# Swaps in a nanobody against a DUF1508 domain-containing protein

Target, a DUF1508 domain-containing protein: MTARKKAKPLPGAITTQKRNDGAGWSWRWLSNKGNVHFHPGPFPTTTAARAAARKWVRDKVLREAPGDDE

Starting nanobody, numbered sequentially: EVQLVESGGGLVQAGGSLRLFCAASGFTLSSYFVAWLRQAPGKRREWVAYINTDGSTGYADSVRDRFTISRDNAKNTVSLQMNSLKPEDTAIYFCAAYPPFDTTDGYGGSEGPHWGQGTQVTVSS

The two are predicted to dock like this:
């Protein structure tokens, strides 16, 4: 078992950006290796966009593709 | 054509400072999300700092409070000020510029990020 006993911080960096059409916010996840995953939204706030991105990282990166966090 | 070039690397003593530059030609860097990443010998590449299009920044824990990323739109550059350097900061440093988001499909097409070829930073003890 390679997992630590306490939760690790989420890998990479989550950022948000206001959409060009003004309809809300998008989010981006930068992996440790420099790959980016983008979700166009729209989310009503940066807080909502960030929360969605955090869920995506947990569900898709940590559970389904653990190597991508690097 | 489109080019991204790092500069400013070199040899510096521990505790010293160095400023790296990332210069773009053929495109306007101010509309791009820009990150610095580094790869030390025997280690995986890791992100170090980013600057978003709105000017907000973020840092990896290992460099927080020692490194500062900034953007100079007039010179079409992004820089990384590195203070209080440690031997552990020794690495090849890369900048990467990520295409602007599009409201219809994410990136402005399928183009990946622009990468520089890297600049070596060596911190001696």
């Amino acid at each position: 078992m390679t997992a630590r006993k306490k939760a690790k911080p989420l890998p990479g960096a989550i950022t948000t950006q206001k959409r060009n059409d003004g309809a809300g916010w998008s989010w981006r996840w930068l992996s440790n290796k420099g790959n980016v995953h983008f979700h166009p939204g729209p989310f009503p706030t940066t807080t909502a966009a960030r929360a969605a991105a955090r869920k995506w990282v947990r569900d898709k990166v940590l559970r389904e593709a653990p190597g991508d966090d690097e | 054509e489109v080019q991204l070039v790092e500069s400013g690397g070199g040899l510096v003593q521990a505790g010293g400072s160095l400023r790296l530059f990332c210069a773009a030609s053929g495109f306007t860097l101010s509309s791009y999300f820009v990150a610095w990443l580094r790869q030390a010998p025997g280690k995986r590449r890791e992100w170090v700092a980013y600057i978003n299009t709105d000017g907000s920044t973020g840092y990896a824990d290992s460099v927080r409070d020692r490194f500062t990323i900034s953007r100079d739109n007039a010179k079409n550059t992004v820089s990384l000020q590195m203070n209080s350097l440690k031997p552990e900061d020794t690495a090849i440093y890369f900048c990467a510029a990520y295409p602007p988001f599009d409201t219809t499909d994410g990136y402005g097409g399928s183009e990946g990020p622009h990468w520089g070829q890297g600049t070596q930073v060596t911190v001696s003890s």

All structures and binding outcomes here are computed, not measured.

## Trial 1: tyrosine 98 to phenylalanine, proline 99 to glycine

In the binder's CDR3 loop, Tyr98 rests against target Leu30, Gly34 and Val36 and hydrogen-bonds to Gly34's backbone; binder Pro99 has no steady partner. What happens when both change?

Result: The variant ranks far lower and cannot be placed reliably. Losing the hydroxyl, loosening the loop with glycine, or both may be responsible.

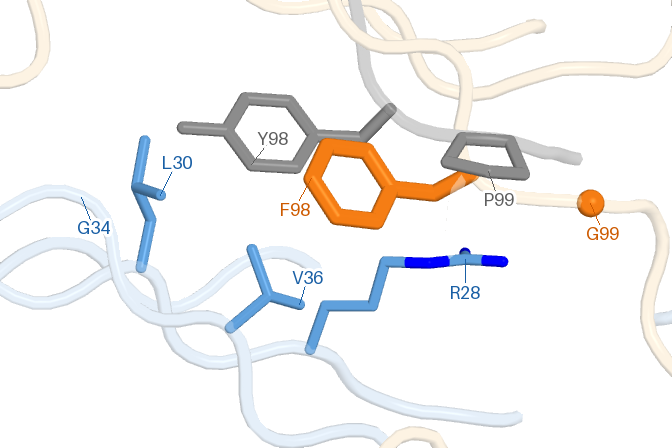
Tyrosine 98 to phenylalanine and proline 99 to glycine (old gray, new orange), with target Leu30, Gly34 and Val36 (blue). Throughout, dashed lines are the polar contacts of just the one model drawn; the text goes by what most predictions agree on, which may be fewer bonds.

## Trial 2: threonine 53 to serine, phenylalanine 101 to arginine, glycine 106 to phenylalanine

Thr53 in CDR2 grazes target Gln17; in CDR3, Phe101 meets target Phe38 and the binder's Gly106 lacks stable contacts. How do these swaps fare?

Result: They are predicted to weaken binding. Ser53 hydrogen-bonds to target Gln17 and Arg101 still meets target Phe38, but arginine's charge may be unwelcome near target Arg28.

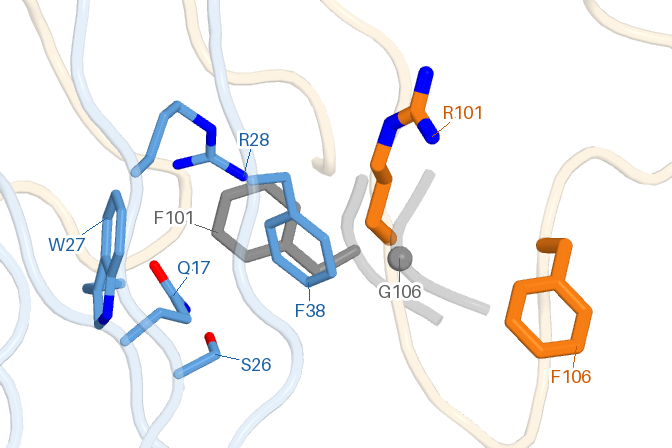
Phenylalanine 101 to arginine and glycine 106 to phenylalanine, with target Arg28 and Phe38.

## Trial 3: phenylalanine 33 to threonine, threonine 103 to valine

Phe33 in CDR1 covers target Thr15, Arg28 and Leu30, while CDR3's Thr103 brushes target Arg19 and Pro40. What does replacing them do?

Result: The pair is predicted to be very harmful, leaving no dependable binding geometry. Threonine is probably too small to cover those strand residues as the ring does.

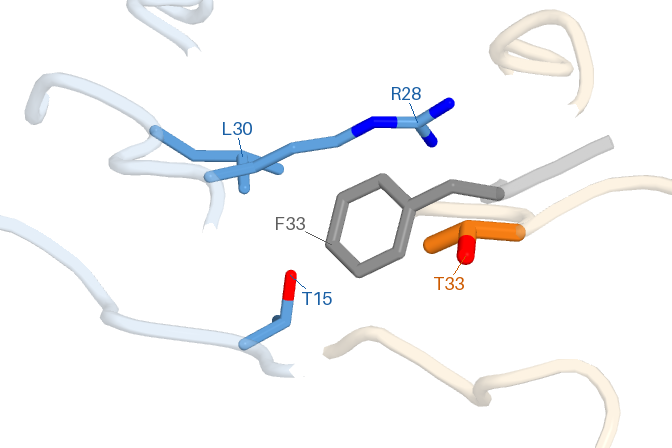
Phenylalanine 33 to threonine, with target Thr15, Arg28 and Leu30.

## Trial 4: aspartate 105 to glycine, tyrosine 107 to proline, glutamate 111 to isoleucine

In CDR3, Asp105 and Glu111 lack steady contacts, and Tyr107 skims target His37 and Phe38. Where does this variant rank?

Result: It ranks higher and becomes the parent sequence, the base for further swaps. Binder Ile111 packs against target Val36 and Phe38, and backbone hydrogen bonds join Ile111 to target Val36 and Gly109 to target Phe38. Hydrophobic, strand-favoring isoleucine plausibly helps CDR3 pair with this strand, though no swap is isolated.

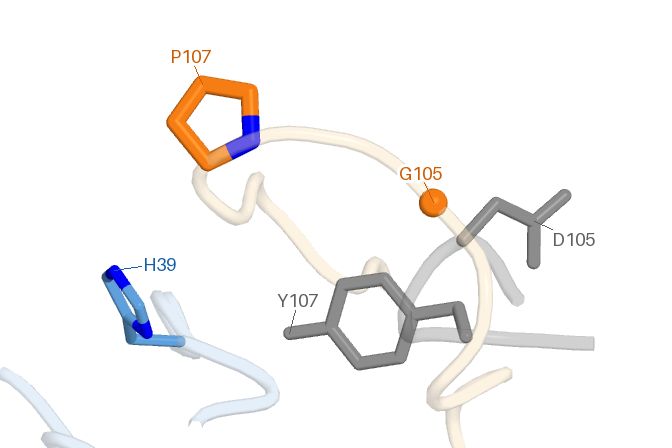
Tyrosine 107 to proline and aspartate 105 to glycine, with target His39, the old binder overlaid on the new pose.

## Trial 5: alanine 35 to leucine, isoleucine 111 to tyrosine

Ala35 in CDR1 just reaches target Leu30, while binder Ile111 holds target Val36 and Phe38. What do larger side chains bring?

Result: Predicted binding weakens sharply. The binder shifts, gaining hydrogen bonds to target Thr15, but Tyr111 disengages and the bonds to target Arg28 and Phe38 disappear. Either side chain may be too bulky for the earlier fit.

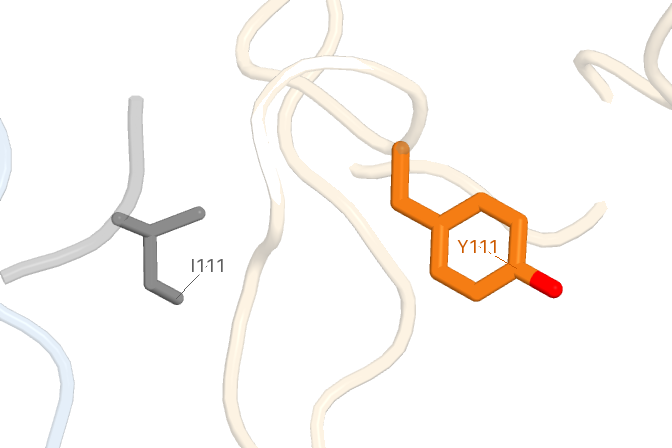
Isoleucine 111 to tyrosine, the old binder overlaid on the new pose.

## Trial 6: asparagine 52 to leucine, threonine 103 to glycine, glycine 108 to isoleucine

CDR2's Asn52 hydrogen-bonds to target Arg28 and the target Thr16 backbone. Binder Thr103 bonds through its backbone to target Arg19, and Gly108 skims target Phe38 through Pro40. What follows from replacing all three?

Result: The design ranks far lower. Gly103 keeps its bond, but Leu52 merely leans on target Thr15, and binder Phe33 and Ile111 lose some packing. Losing asparagine's polar amide is a likely cause.

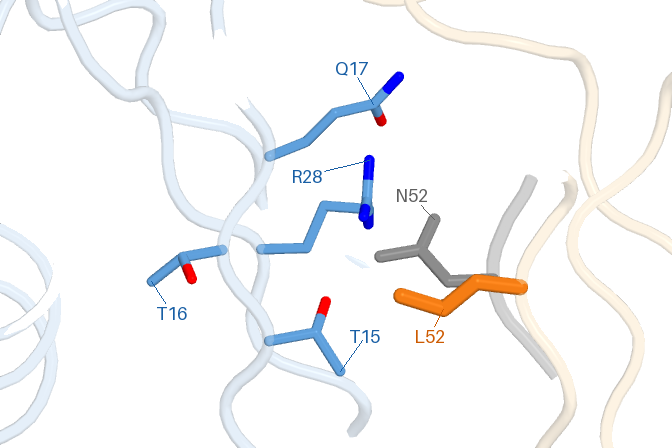
Asparagine 52 to leucine, with target Thr15, Thr16 and Arg28.

## Trial 7: tyrosine 50 to leucine, tyrosine 98 to glycine, aspartate 102 to leucine

CDR2's Tyr50 lies on target Ala13 and Thr15. In CDR3, Asp102 grazes target Phe38, and Tyr98 engages target Leu30, Gly34 and Val36. How does the interface respond?

Result: The swaps are predicted to weaken binding greatly, and no convincing complex forms. Removing two aromatic rings probably strips away too much packing.

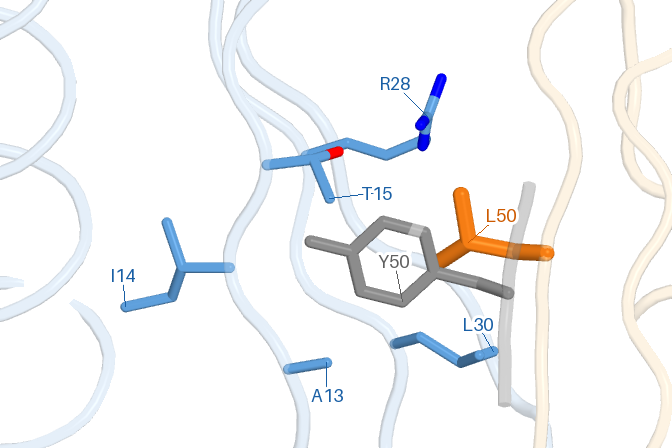
Tyrosine 50 to leucine, with target Ala13 and Thr15.

## Trial 8: asparagine 52 to leucine, threonine 103 to glycine, serine 110 to glycine

Binder Asn52 and Thr103 bond as in trial 6, while CDR3's Ser110 lightly touches target Val36 through Phe38. How does this combination rank?

Result: Far lower than the parent sequence. Leu52 again trades hydrogen bonds for contact with target Thr15, and both backbone bonds to target Val36 and Phe38 vanish. Suspicion falls on Leu52, although the added glycines may also loosen CDR3.

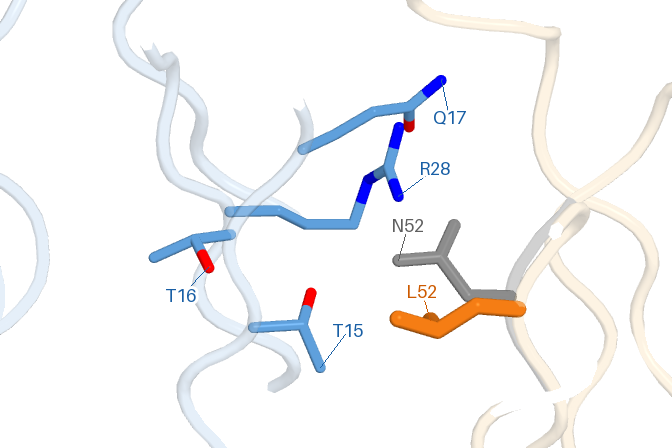
Asparagine 52 to leucine, with target Thr15, Gln17 and Arg28.

## Trial 9: phenylalanine 33 to glutamate, glycine 109 to isoleucine, isoleucine 111 to methionine

Binder Phe33 covers the patch around target Leu30, while binder Gly109 and Ile111 bond along target Val36 through Phe38. What is the effect of changing both sites?

Result: It is predicted to be very harmful, with no reliable placement. A charge against target Leu30 and disturbed strand pairing could each contribute.

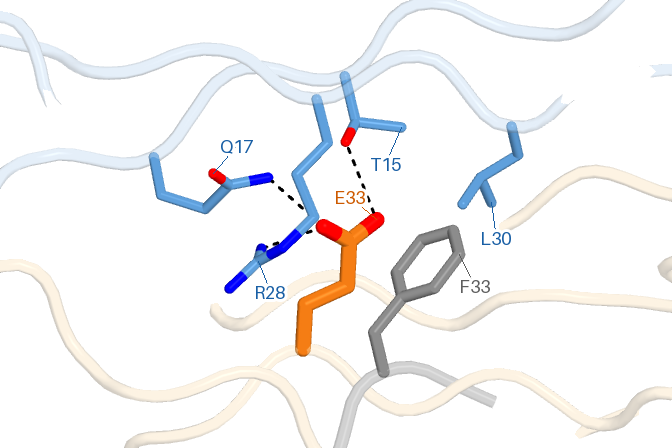
Phenylalanine 33 to glutamate, with target Thr15, Arg28 and Leu30.

## Trial 10: proline 107 to threonine, glycine 108 to tyrosine

Both CDR3 residues brush target His39 and Pro40, and binder Gly108 also grazes target Phe38. Does the ranking move?

Result: It stays about level, and the parent sequence is kept. Neither new residue holds a contact, and framework Trp47 stops packing against target Asn32. The original glancing contacts probably contribute little.

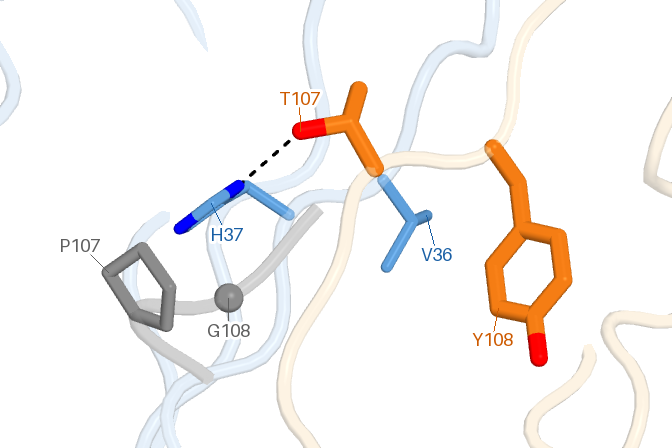
Proline 107 to threonine and glycine 108 to tyrosine, with target Val36 and His37, the old binder overlaid on the new pose.

## Trial 11: phenylalanine 33 to tyrosine, phenylalanine 101 to valine, isoleucine 111 to glutamate

Binder Phe33 covers the target Leu30 patch; Phe101 meets target Ser26 and Phe38; Ile111 holds target Val36 and Phe38. How do their replacements compare?

Result: The variant ranks far lower, its position uncertain. Glutamate likely undoes the hydrophobic contact at binder position 111, though the added hydroxyl or smaller valine could also matter.

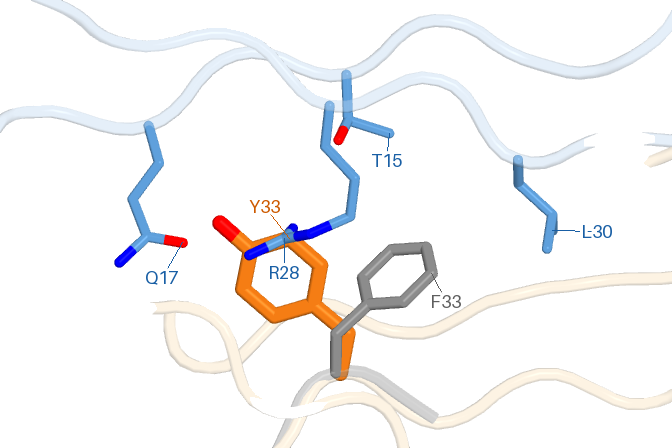
Phenylalanine 33 to tyrosine, overlaid on the earlier pose, with target Thr15, Arg28 and Leu30.

## Trial 12: threonine 103 to glutamate, isoleucine 111 to leucine

Binder Thr103 bonds to target Arg19, and Ile111 pairs with target Val36. What do a new charge and an isomer do?

Result: They are predicted to weaken binding. Glu103 adds packing against target Arg19 and Asn20 but approaches the target's negative Asp21, while binder Leu111 loses hold. Repulsion and the loss of isoleucine's beta-branched shape are both plausible causes.

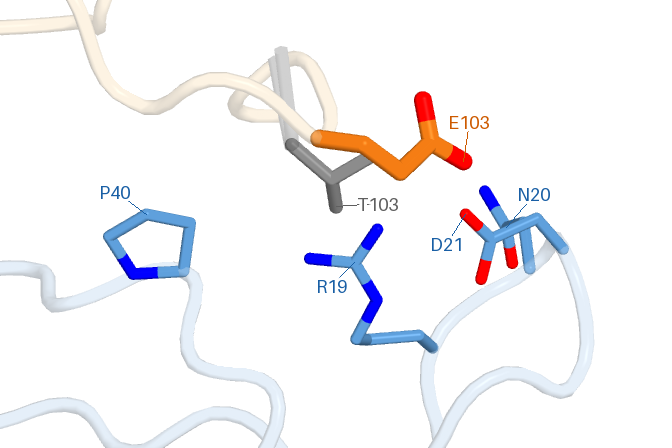
Threonine 103 to glutamate, with target Arg19, Asn20 and Asp21.

## Trial 13: asparagine 52 to threonine, phenylalanine 101 to tyrosine, aspartate 102 to glycine

Binder Asn52 bonds to target Thr16 and Arg28; Phe101 meets target Ser26 and Phe38; Asp102 grazes target Phe38. Where does this set land?

Result: It ranks far lower. Thr52 only brushes target Thr15, Tyr101 loses target Ser26, and Ile111 stops packing against target Val36. Threonine, though polar, may be too short to replace asparagine's bonds.

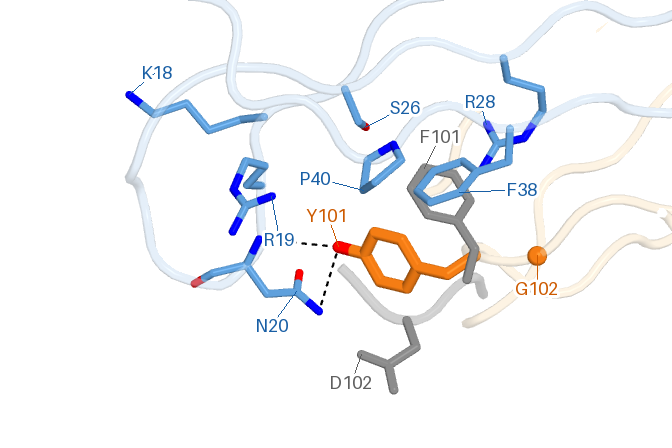
Phenylalanine 101 to tyrosine and aspartate 102 to glycine, with target Asn20, Ser26 and Phe38.

## Trial 14: phenylalanine 101 to proline, threonine 104 to proline, glycine 108 to serine

In CDR3, Phe101 meets target Ser26 and Phe38; Thr104 has no steady partner; Gly108 skims target Phe38 through Pro40. What comes of reshaping this stretch?

Result: The swaps are predicted to strengthen binding, and all three enter the parent sequence. Pro101 keeps target Phe38, Pro104 reaches target Asp21, and Ser108 settles against target His39. Added contacts and a stiffer loop may share the credit.

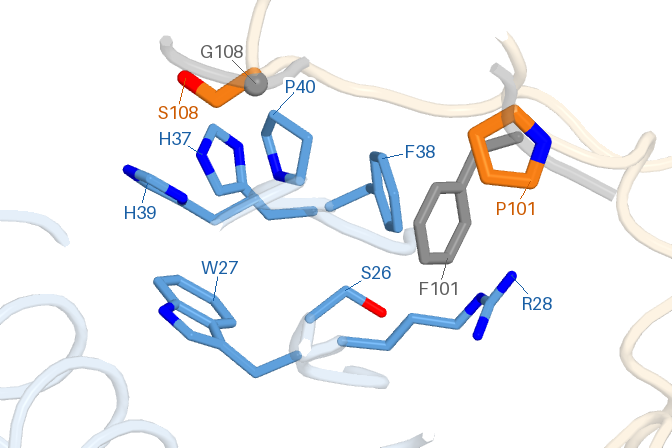
Phenylalanine 101 to proline and glycine 108 to serine, with target Ser26, Phe38 and His39.

## Trial 15: glycine 105 to leucine, serine 108 to isoleucine, proline 113 to alanine

CDR3's Ser108 rests on target His39, while binder Gly105 and Pro113 graze target Arg19 and Gly34, respectively. How do these nonpolar replacements fare?

Result: They are predicted to be harmful. Ile108 only brushes target His37, binder Leu105 and Ala113 find no partners, and Pro104 loses target Asp21. Extra bulk may displace the loop.

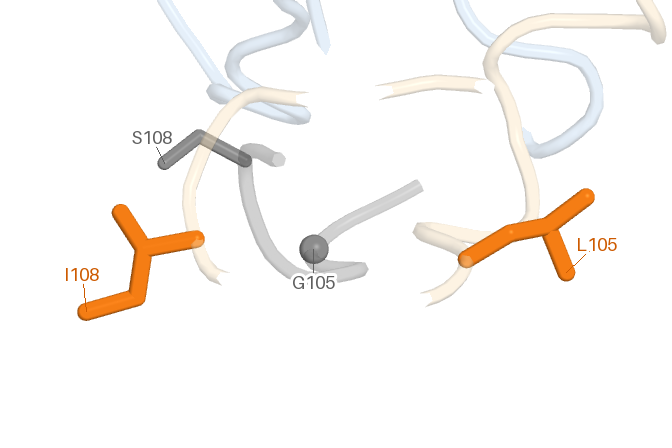
Serine 108 to isoleucine and glycine 105 to leucine, the old binder overlaid on the new pose.

## Trial 16: tyrosine 50 to threonine, threonine 53 to asparagine

In CDR2, Tyr50 covers target Ala13 and Thr15, while Thr53 just reaches target Gln17. What is the net effect?

Result: Predicted binding weakens greatly. Asn53 gains a hydrogen bond to target Gln17, but Thr50 only grazes target Leu30. The new bond apparently cannot repay the lost aromatic packing.

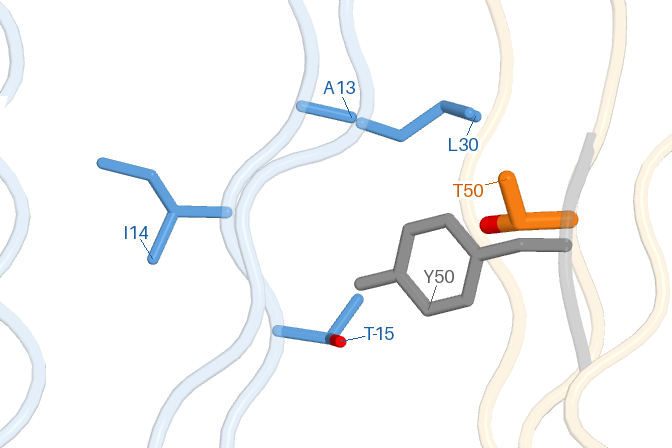
Tyrosine 50 to threonine, with target Ala13, Thr15 and Leu30.

## Trial 17: proline 101 to glutamate, proline 113 to alanine

Binder Pro101 lies against target Phe38, and Pro113 brushes target Gly34. What happens without these CDR3 prolines?

Result: The design ranks higher, and both swaps are kept. Glu101 still meets target Phe38, Ala113 has no steady contact, and binder Asn52 gains a hydrogen bond to target Gln17. Glutamate may suit the nearby positive target Arg28, but no salt bridge appears, so the contacts explain the gain only partly.

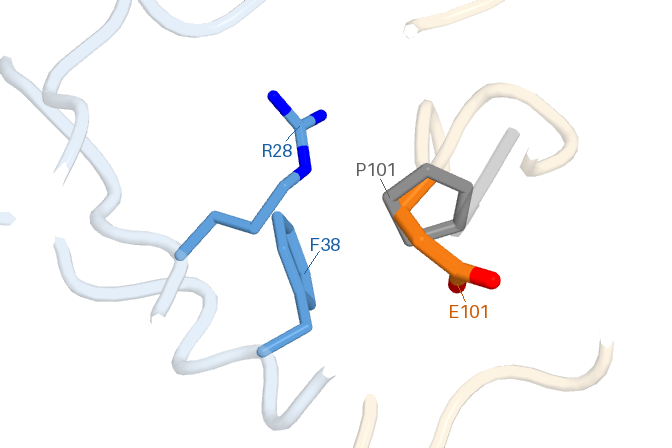
Proline 101 to glutamate, with target Arg28 and Phe38.

## What this target wants

The best design carries the swaps from trials 4, 14 and 17 and ranks far higher than the start, with a confidently predicted interface.

Final nanobody: EVQLVESGGGLVQAGGSLRLFCAASGFTLSSYFVAWLRQAPGKRREWVAYINTDGSTGYADSVRDRFTISRDNAKNTVSLQMNSLKPEDTAIYFCAAYPPEDTPGGPSGSIGAHWGQGTQVTVSS

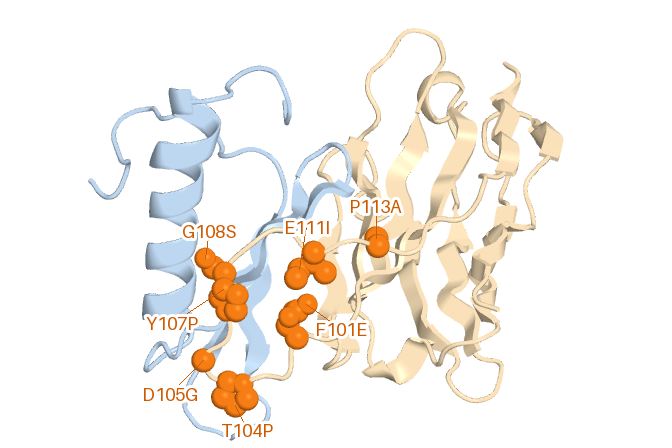
The final complex, target pale blue and binder pale orange, with side chains that differ from the start as orange spheres.

The predictions favor keeping the binder's aromatic core: Phe33 over target Thr15, Arg28 and Leu30; Tyr50 over target Ala13 and Thr15; and Tyr98 at target Gly34 and Val36. Framework Trp47 and Trp115 add packing, while Asn52 supplies an amide for target Gln17 and Arg28.

In CDR3, they favor Gly109 and hydrophobic, beta-branched Ile111 pairing with the target backbone at Phe38 and Val36, supported by compact Pro104 and Ser108 on the binder. Binder position 101 meets target Phe38 but needs no aromatic ring.

Because the swaps come in groups, single-position lessons remain inferences. The predictions argue against shrinking the core aromatics, replacing Asn52 or Ile111 even with similar residues, and placing a negative charge beside target Asp21.